# Fitting a minibinder to a Fusobacterium DUF3990 protein

How does one small protein cover greasy side chains without leaving the polar groups beside them unpaired? This site, on a DUF3990 domain-containing protein from Fusobacterium, poses that problem. Its helices offer leucine, methionine, valine and isoleucine, bordered by lysines and asparagines, while nearby loops and strands offer aromatic rings and backbone hydrogen bonds.

Target sequence: MVQLQGFHGTNKSSFEKIKKEGFYICKTGWFGSGVYFYKNNIEKALEWSKKKYKSNNCVIEINLKIENKFVFDVTNVNGEDARIFHRIRKELIEQMKKVGILAIVSKKNFDNIVFNYISKKLKKQVIIGNSFTYDEYDIPSRVPNGIEICIIDIKIIVLKDLKEVKK

The starting binder has 71 residues, with two helices joined by a long loop: SNINFNLEAVSDPLLEFAQVAAQYLRDVLNASGDDEDSGGEGIDLTDEEASEQLEVVEDLIRKVKEYRARQ

Predicted structure:
């Protein structure tokens, strides 16, 4: 069993809707189609939500207990899951070259689709990866400044357990 | 539609991946809102880009199924 804590930036009206109807899916997220949280980092969720919603911002806390077999965690570049990702990705690229379809799947969104494929094939419910959230300087960096949790199987979210962070 | 796929070379894993890609692209085209409820920063993929990719991916899937039906 793994315990995961995440923080989701939003606005107050959206939080009320989420409690009733559930989360919307980020279709084109970096780690696949799902709902995104900053892992253990309330400050990143606050920064992101304040940038987007100003004084109407709201941060939701989620706490999950999940079996490790349902987690695909690529934060450790030397870890098993990162190696599996790159192996599957390479195999898919080589097969696409043989078929003549490689030019069609955009370089822009290829990894998103690979994560969706991996989640389906390996029965993963959650993907965890390193990310960079743009800050006030808006100058991109190759050094990640956060860790994100993508919940692909949104049915594991218990809506009544969602808590607003007081700030 | 102008692409000659090597249909014999399509593996079951690649066909499964293509089906996942098609669903992803259909979901992008059918989204009524990329909204902040999701908490993620998405790739900026236009409807034109998604539609072009979907057309080719669906063409591959269809041609593979037709090819295999003749075997």
């Amino acid at each position: 069993m793994v315990q995961l804590q995440g923080f989701h930036g939003t606005n107050k009206s959206s939080f009320e809707k989420i409690k009733k109807e559930g989360f919307y899916i980020c279709k084109t997220g970096w780690f696949g189609s799902g709902v995104y949280f900053y892992k253990n980092n309330i400050e990143k969720a606050l920064e992101w939500s304040k940038k987007k919603y100003k004084s109407n911002n709201c941060v939701i806390e989620i706490n999950l207990k999940i079996e490790n077999k349902f987690v695909f965690d690529v934060t450790n570049v030397n870890g098993e899951d990162a190696r599996i990702f790159h192996r599957i990705r390479k195999e898919l690229i080589e097969q696409m070259k043989k078929v003549g379809i490689l030019a069609i799947v955009s370089k822009k969104n290829f990894d998103n689709i690979v994560f969706n494929y991996i989640s389906k094939k390996l029965k993963k419910q959650v993907i965890i990866g390193n990310s960079f959230t743009y800050d006030e300087y808006d100058i991109p960096s190759r050094v990640p400044n956060g860790i994100e949790i993508c919940i692909i199987d949104i049915k594991i979210i218990v809506l009544k357990d969602l808590k607003e962070v007081k700030k | 539609s102008n692409i000659n796929f090597n249909l014999e070379a399509v593996s079951d894993p690649l066909l499964e991946f293509a089906q996942v890609a098609a669903q992803y692209l259909r979901d992008v085209l059918n989204a009524s809102g990329d909204d902040e409820d999701s908490g993620g920063e998405g790739i900026d993929l236009t409807d034109e880009e998604a539609s072009e990719q979907l057309e080719v991916v669906e063409d591959l899937i269809r041609k593979v199924k037709e090819y295999r039906a003749r075997q």

Every structure and binding effect described here is a computed prediction, not a measurement. Each variant is compared with the parent, the best design up to that point.

## 1. F17L and E36Y

Problem: What happens with F17L in the binder's first helix and E36Y in its long loop?

Solution: The variant is far less likely to bind, by the model, so the parent stays. Binder Phe17 had nestled among target Leu92, Phe110, Ile113, Val114 and Tyr117, and binder Glu36 had formed a salt bridge with Lys52. Leucine may underfill that hydrophobic pocket, but the variant finds no reliable placement, so its contacts cannot be read.

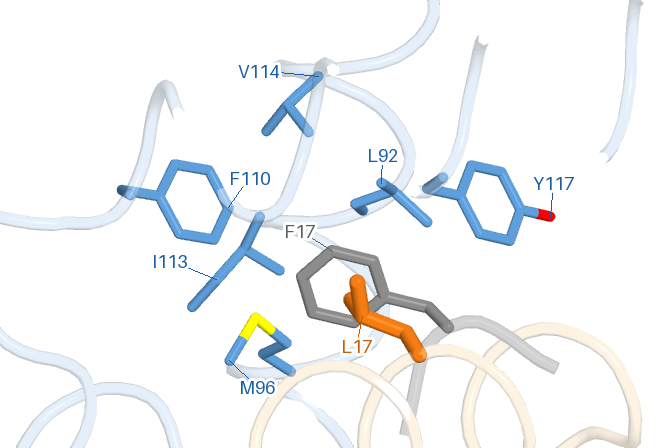
F17L near target Leu92, Phe110, Ile113 and Tyr117, with the old side chain gray, the new one orange and target residues blue. Throughout, dashed lines are the polar contacts of just the one model drawn; the description keeps to bonds found in a majority of the models.

## 2. E36G and I43V

Problem: How does the binder respond to E36G and I43V, both in the long loop?

Solution: Binding is predicted to be tighter, and this variant becomes the parent. Binder Gly36 gives up the salt bridge, which is evidently dispensable. Binder Val43 keeps isoleucine's backbone hydrogen bonds to target Thr28 and its packing against Trp30 and Lys108, and adds Asn109. A more flexible loop or a smaller side chain may settle better here; neither swap is isolated.

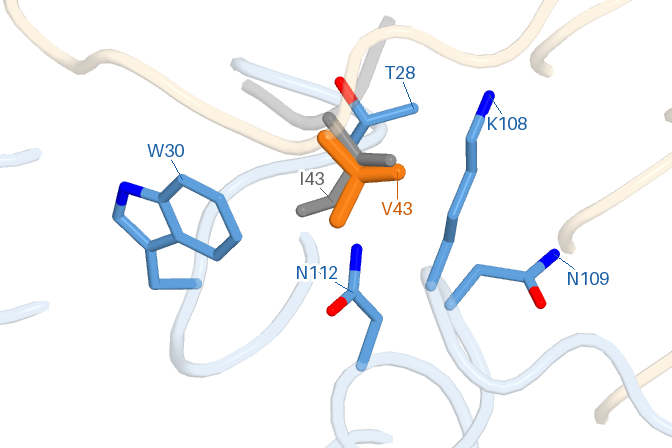
I43V beside target Thr28, Trp30, Lys108 and Asn109.

## 3. P13A and E16K

Problem: What follows from P13A and E16K, early in the first helix?

Solution: The variant is predicted to bind much more weakly and is set aside. Binder Glu16 had paired with target Lys121, whereas lysine brings a like charge and only grazes Tyr117. Binder position 13 makes little contact as either proline or alanine. Charge reversal is a plausible cause, though the distant binder Val43 also loses its hydrogen bonds to Thr28.

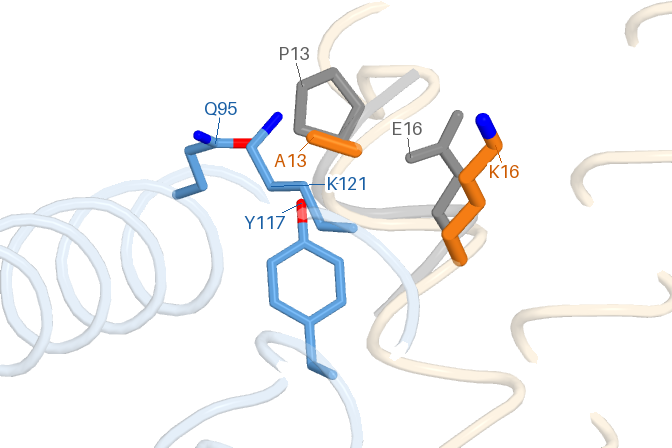
P13A and E16K near target Gln95, Tyr117 and Lys121.

## 4. N6F and D27I

Problem: What do N6F, in the N-terminal loop, and D27I, in the first helix, do together?

Solution: By the model, they make binding far less likely, and the parent stands. Binder Asn6 had rested on target Val99, hydrogen-bonding backbone to backbone, and binder Asp27 had lain against target Lys27. Hydrophobic replacements may suit these polar positions poorly, but with no dependable structure for the complex, that remains a guess.

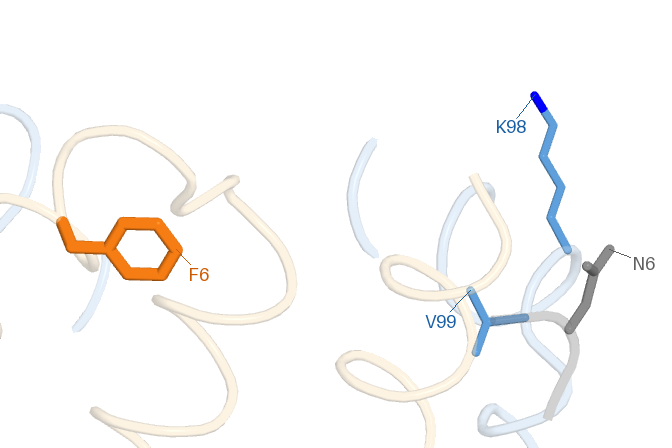
N6F, laid onto the parent's pose, near target Lys98 and Val99.

## 5. S11T and V20Y

Problem: How does the binder fare with S11T, just before the first helix, and V20Y within it?

Solution: Much weaker binding is predicted, so neither swap is kept. Binder Thr11 preserves serine's hydrogen bond to target Gln95. Binder Tyr20 covers Asn116 and Tyr117, as valine did, and also reaches Lys120. However, binder Glu41 and Val43 lose their backbone hydrogen bonds to target Trp30 and Thr28. The larger ring may shift the binder enough to unseat its loop.

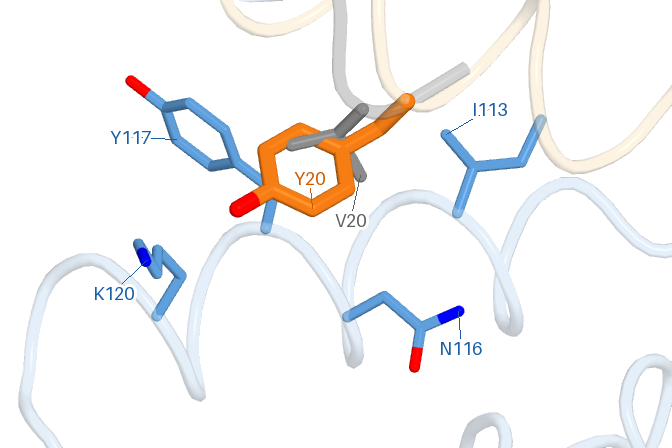
V20Y beside target Asn116, Tyr117 and Lys120.

## 6. F17W and S38D

Problem: What comes of pairing F17W in the first helix with S38D in the long loop?

Solution: This pair is predicted to bind far more weakly, leaving the parent in place. Binder Trp17 picks up target Met96 and Val105 but loses Phe110 and Val114, suggesting that the larger ring sits differently. Binder Asp38 merely rests against His8, giving up serine's backbone hydrogen bonds to target His8 and Tyr36. Either disturbance could explain the loss.

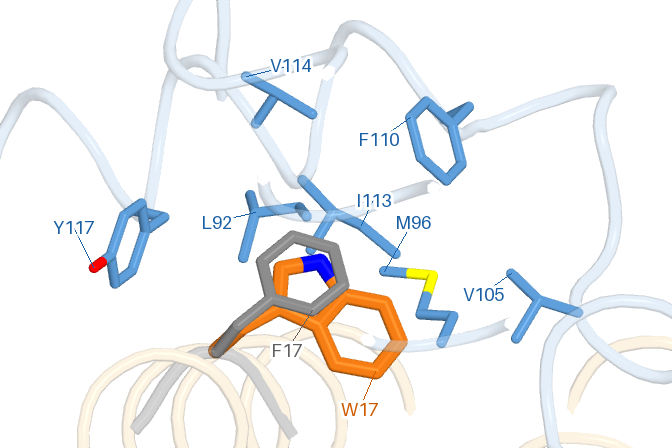
F17W among target Met96, Val105, Phe110 and Val114.

## 7. L14F and Y24E

Problem: What is the effect of L14F and Y24E, both in the first helix?

Solution: Predicted binding is about the same, and the parent is retained. Binder Phe14 covers target Gln95, Met96 and Val99, just as leucine did. At binder position 24, glutamate loses tyrosine's packing on Asn109 and Ile113, keeps a hydrogen bond to Asn112, and adds bonds to Thr28 and Asn116. On this polar patch, hydrogen bonding may compensate for the missing ring.

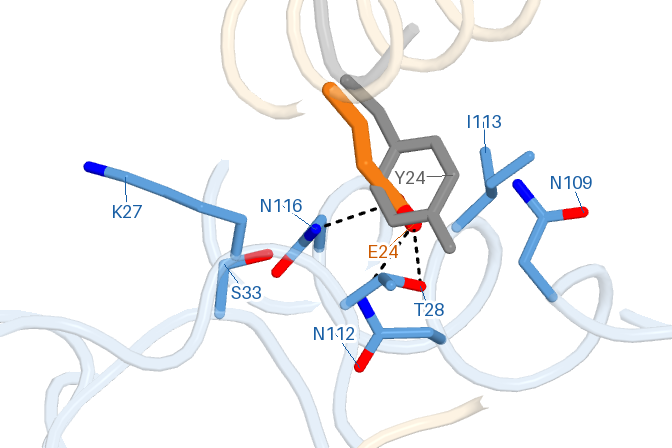
Y24E near target Thr28, Asn112, Ile113 and Asn116.

## 8. A21T and Q53N

Problem: What happens with one swap in each helix, A21T and Q53N?

Solution: The variant is much less likely to bind, by the model, and is dropped. Binder Thr21 meets target Ile113 as alanine did, but brings a hydroxyl to a greasy neighbor. Binder Asn53, one carbon shorter than glutamine, loses the hydrogen bond to Asn109 and only brushes Ile104, Val105 and Ser106. Crowding at one position or insufficient reach at the other could be responsible.

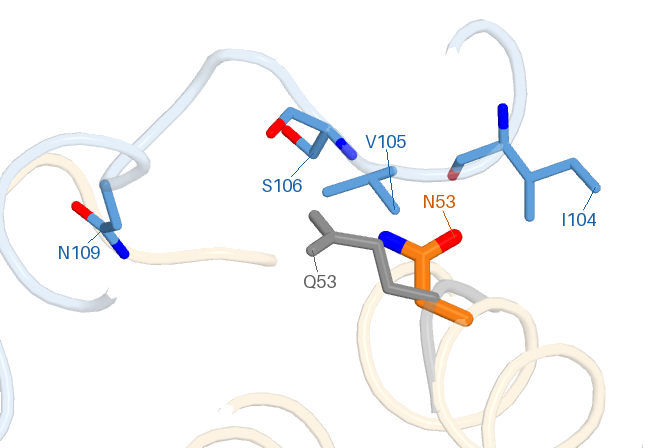
Q53N near target Ile104, Ser106 and Asn109.

## 9. L14F and V57L

Problem: How does L14F fare alongside V57L in the second helix?

Solution: The variant is predicted to bind more weakly, so the parent stays. Binder Phe14 keeps leucine's partners and adds target Ile101, which binder Leu57 skims where valine had no steady contact. Elsewhere, binder Ser11 and Gln53 lose hydrogen bonds, and Phe17 loses target Val114. Since L14F was tolerated earlier, suspicion falls on V57L, or on crowding between the two larger residues.

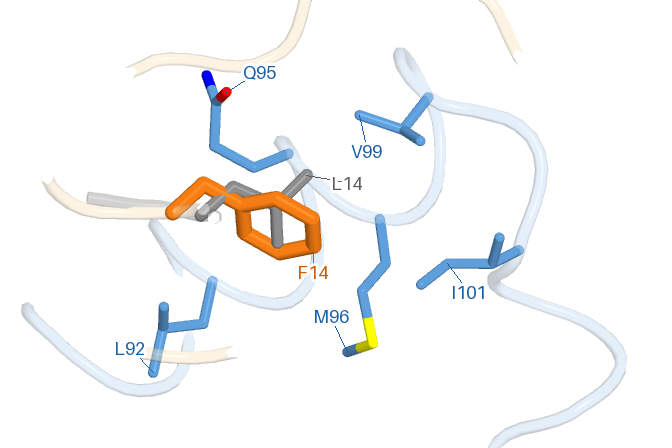
L14F beside target Gln95, Met96, Val99 and Ile101.

## 10. F17Y and G36S

Problem: What if F17Y and G36S each add a hydroxyl to the binder?

Solution: Far weaker binding is predicted, and both swaps are discarded. Binder Tyr17 keeps all of phenylalanine's neighbors and adds target Met96, but burying a hydroxyl among hydrophobic residues probably carries a cost. Binder Ser36 makes glancing contact with Trp48, Lys52 and Tyr53, where glycine had nothing steady. Binder Asp37 and Ser38 also lose hydrogen bonds, so the loop may share the blame.

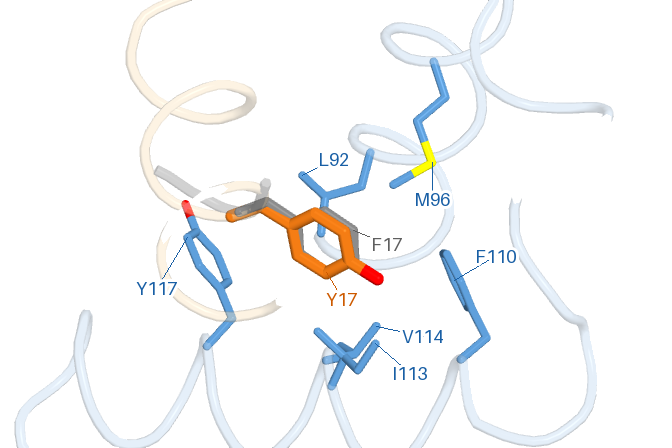
F17Y among target Leu92, Met96, Phe110 and Val114.

## 11. E41S and G42S

Problem: How does the long loop take two adjacent serines, E41S and G42S?

Solution: Predicted binding hardly changes, and the parent remains. Binder Ser41 keeps a backbone hydrogen bond to target Trp30, packs against it and bonds to Glu148. Binder Ser42, like glycine, only skims the target loop around Gly29. The gains may be offset by hydrogen bonds lost from binder Asp37 and Ser38.

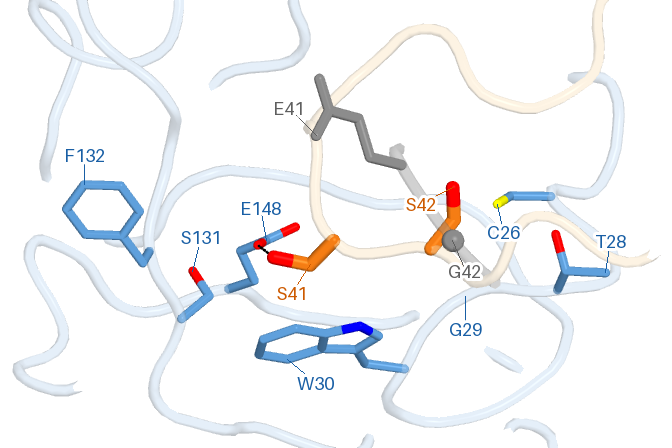
E41S and G42S near target Thr28, Gly29, Trp30 and Glu148.

## 12. P13A and G42S

Problem: What happens when P13A and G42S, each seen before, come together?

Solution: The variant is predicted to bind much more weakly and goes no further. Both binder positions touch the target only lightly, before and after. Binder Asp37 loses hydrogen bonds to target His8 and Ser14, but it also did so in the preceding variant, so contacts explain little. P13A now features in two large losses, hinting that proline helps shape the start of the helix.

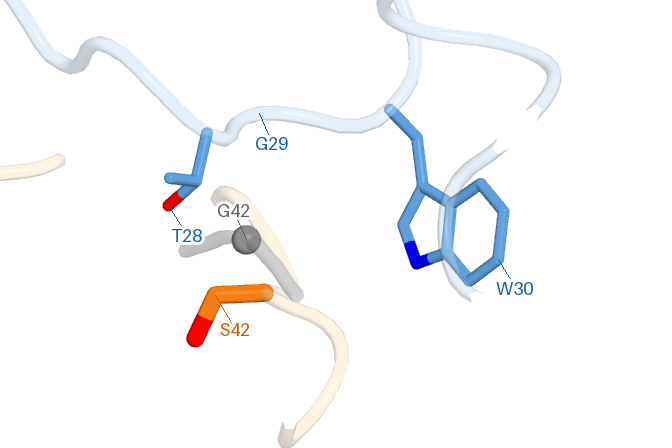
G42S near target Thr28, Gly29 and Trp30.

## 13. Y24T and G40I

Problem: What results from Y24T in the first helix and G40I in the long loop?

Solution: This variant is predicted to bind more tightly and becomes the parent. Binder Thr24 covers less than tyrosine, but keeps target Ile113 and hydrogen-bonds to Asn116 in place of Asn112. Binder Ile40 packs against target Tyr36, Tyr38 and Glu148, where glycine hardly made contact. Binder Glu41 also gains a salt bridge to Lys51. Covering those aromatic rings plausibly helps, though the credit cannot be divided.

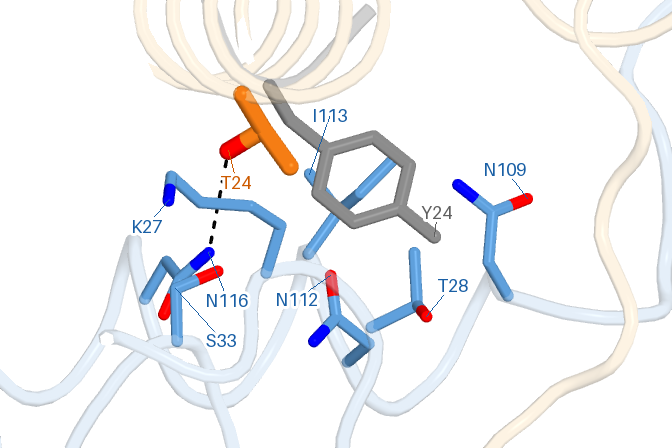
Y24T near target Asn112, Ile113 and Asn116.

## 14. N6L and D37F

Problem: What do the hydrophobic loop swaps N6L and D37F do to this parent?

Solution: They make binding far less likely, by the model, and are not kept. Binder Leu6 still touches target Val99 but loses asparagine's backbone hydrogen bond, while binder Ile3 and Phe5 lose their packing. Binder Phe37 trades aspartate's hydrogen bonds to Thr10 and Tyr53 for contact with target Ser14, Ile18 and Tyr24. The new packing apparently cannot repay those losses.

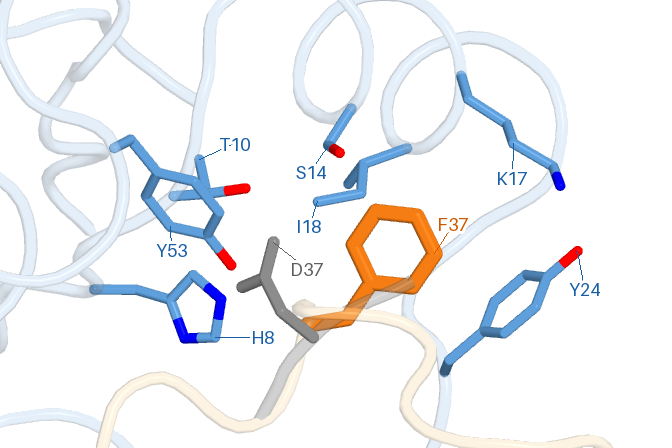
D37F near target Thr10, Ser14, Ile18, Tyr24 and Tyr53.

## 15. L14F and V64T

Problem: How does L14F behave with V64T, late in the second helix?

Solution: Binding is predicted to be essentially unchanged, so the parent stays. Binder Phe14 again takes over leucine's place on target Gln95, Met96 and Val99. Binder position 64 has no lasting target contact as either valine or threonine. The patch under position 14 seems to accept either hydrophobic side chain.

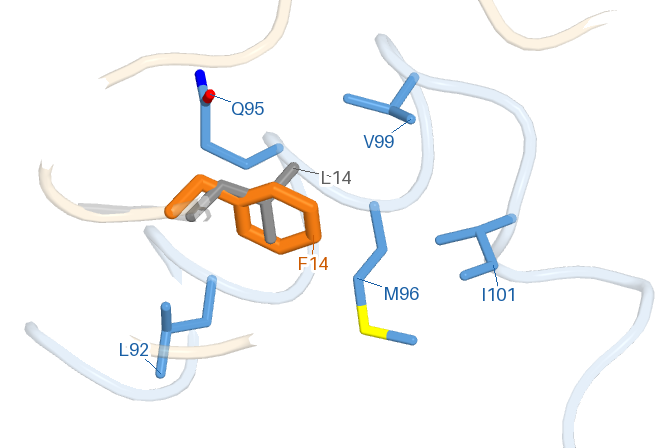
L14F against target Gln95, Met96 and Val99.

## 16. L25Y and D37E

Problem: What follows from L25Y in the first helix and D37E in the long loop?

Solution: The variant is about as likely to bind as the parent, by the model, and does not replace it. Binder Tyr25 hydrogen-bonds to target Asn109 and packs on it and Ile113, whereas leucine only grazed Asn109. The longer binder Glu37 bonds to Ser14 instead of Thr10 and Tyr53, and binder Leu45 loses Asn109. These exchanges may roughly cancel.

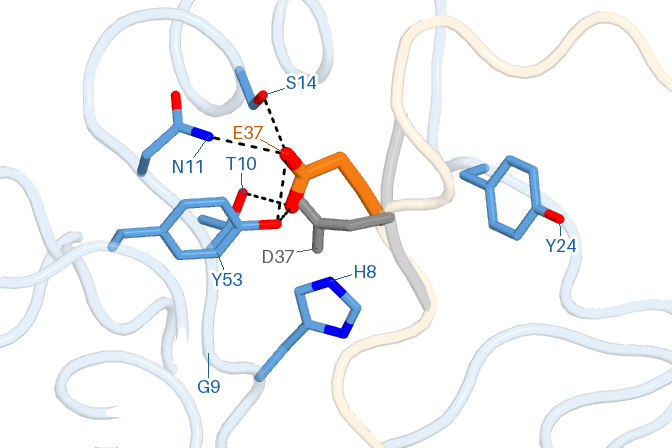
D37E near target Thr10, Ser14 and Tyr53.

## What this target wants

The best design is variant 13, carrying E36G, I43V, Y24T and G40I. It is predicted to bind far more tightly than the starting design, and its interface is modelled with confidence.

Final sequence: SNINFNLEAVSDPLLEFAQVAAQTLRDVLNASGDDGDSGIEGVDLTDEEASEQLEVVEDLIRKVKEYRARQ

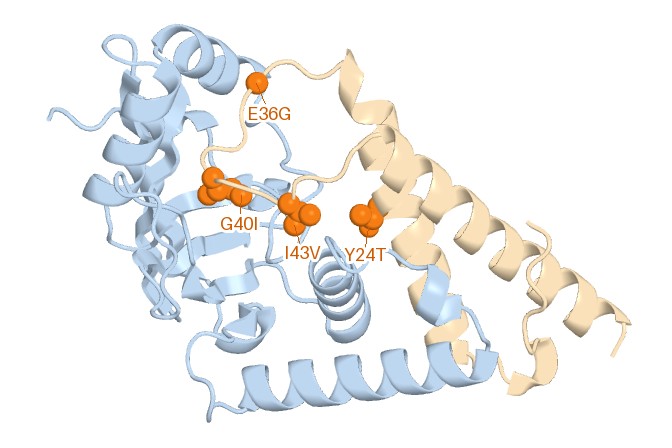
The final complex, with the target pale blue, the binder pale orange and side chains that differ from the start as orange spheres.

Because swaps came in pairs, preferences at single positions are inferences. Against the target's helices, the predictions favor hydrophobic packing: binder Phe17 in the pocket around target Phe110, leucine or phenylalanine at 14, and compact Val20 and Ala21. Binder Ile3, Phe5, Val56 and Leu60 cover the target's Val99, Ile101 and Ile104 patch. Around this core, the predictions favor keeping binder Asn6, Pro13 and Gln53, with acidic Glu16 facing target Lys121. Position 24 needs no ring, and threonine there can hydrogen-bond to target Asn116.

In the binder's long loop, the favored pattern is glycine at 36, an acid able to hydrogen-bond at 37, isoleucine at 40 against the target's tyrosines, and valine at 43 with its backbone paired to target Thr28.

The predictions argue against resizing Phe17 or adding a hydroxyl to it, reversing the charge at 16, adding bulk at 20 or 57, and making positions 6, 27 or 37 hydrophobic. They favor extra packing chiefly where the binder's existing anchors stay seated.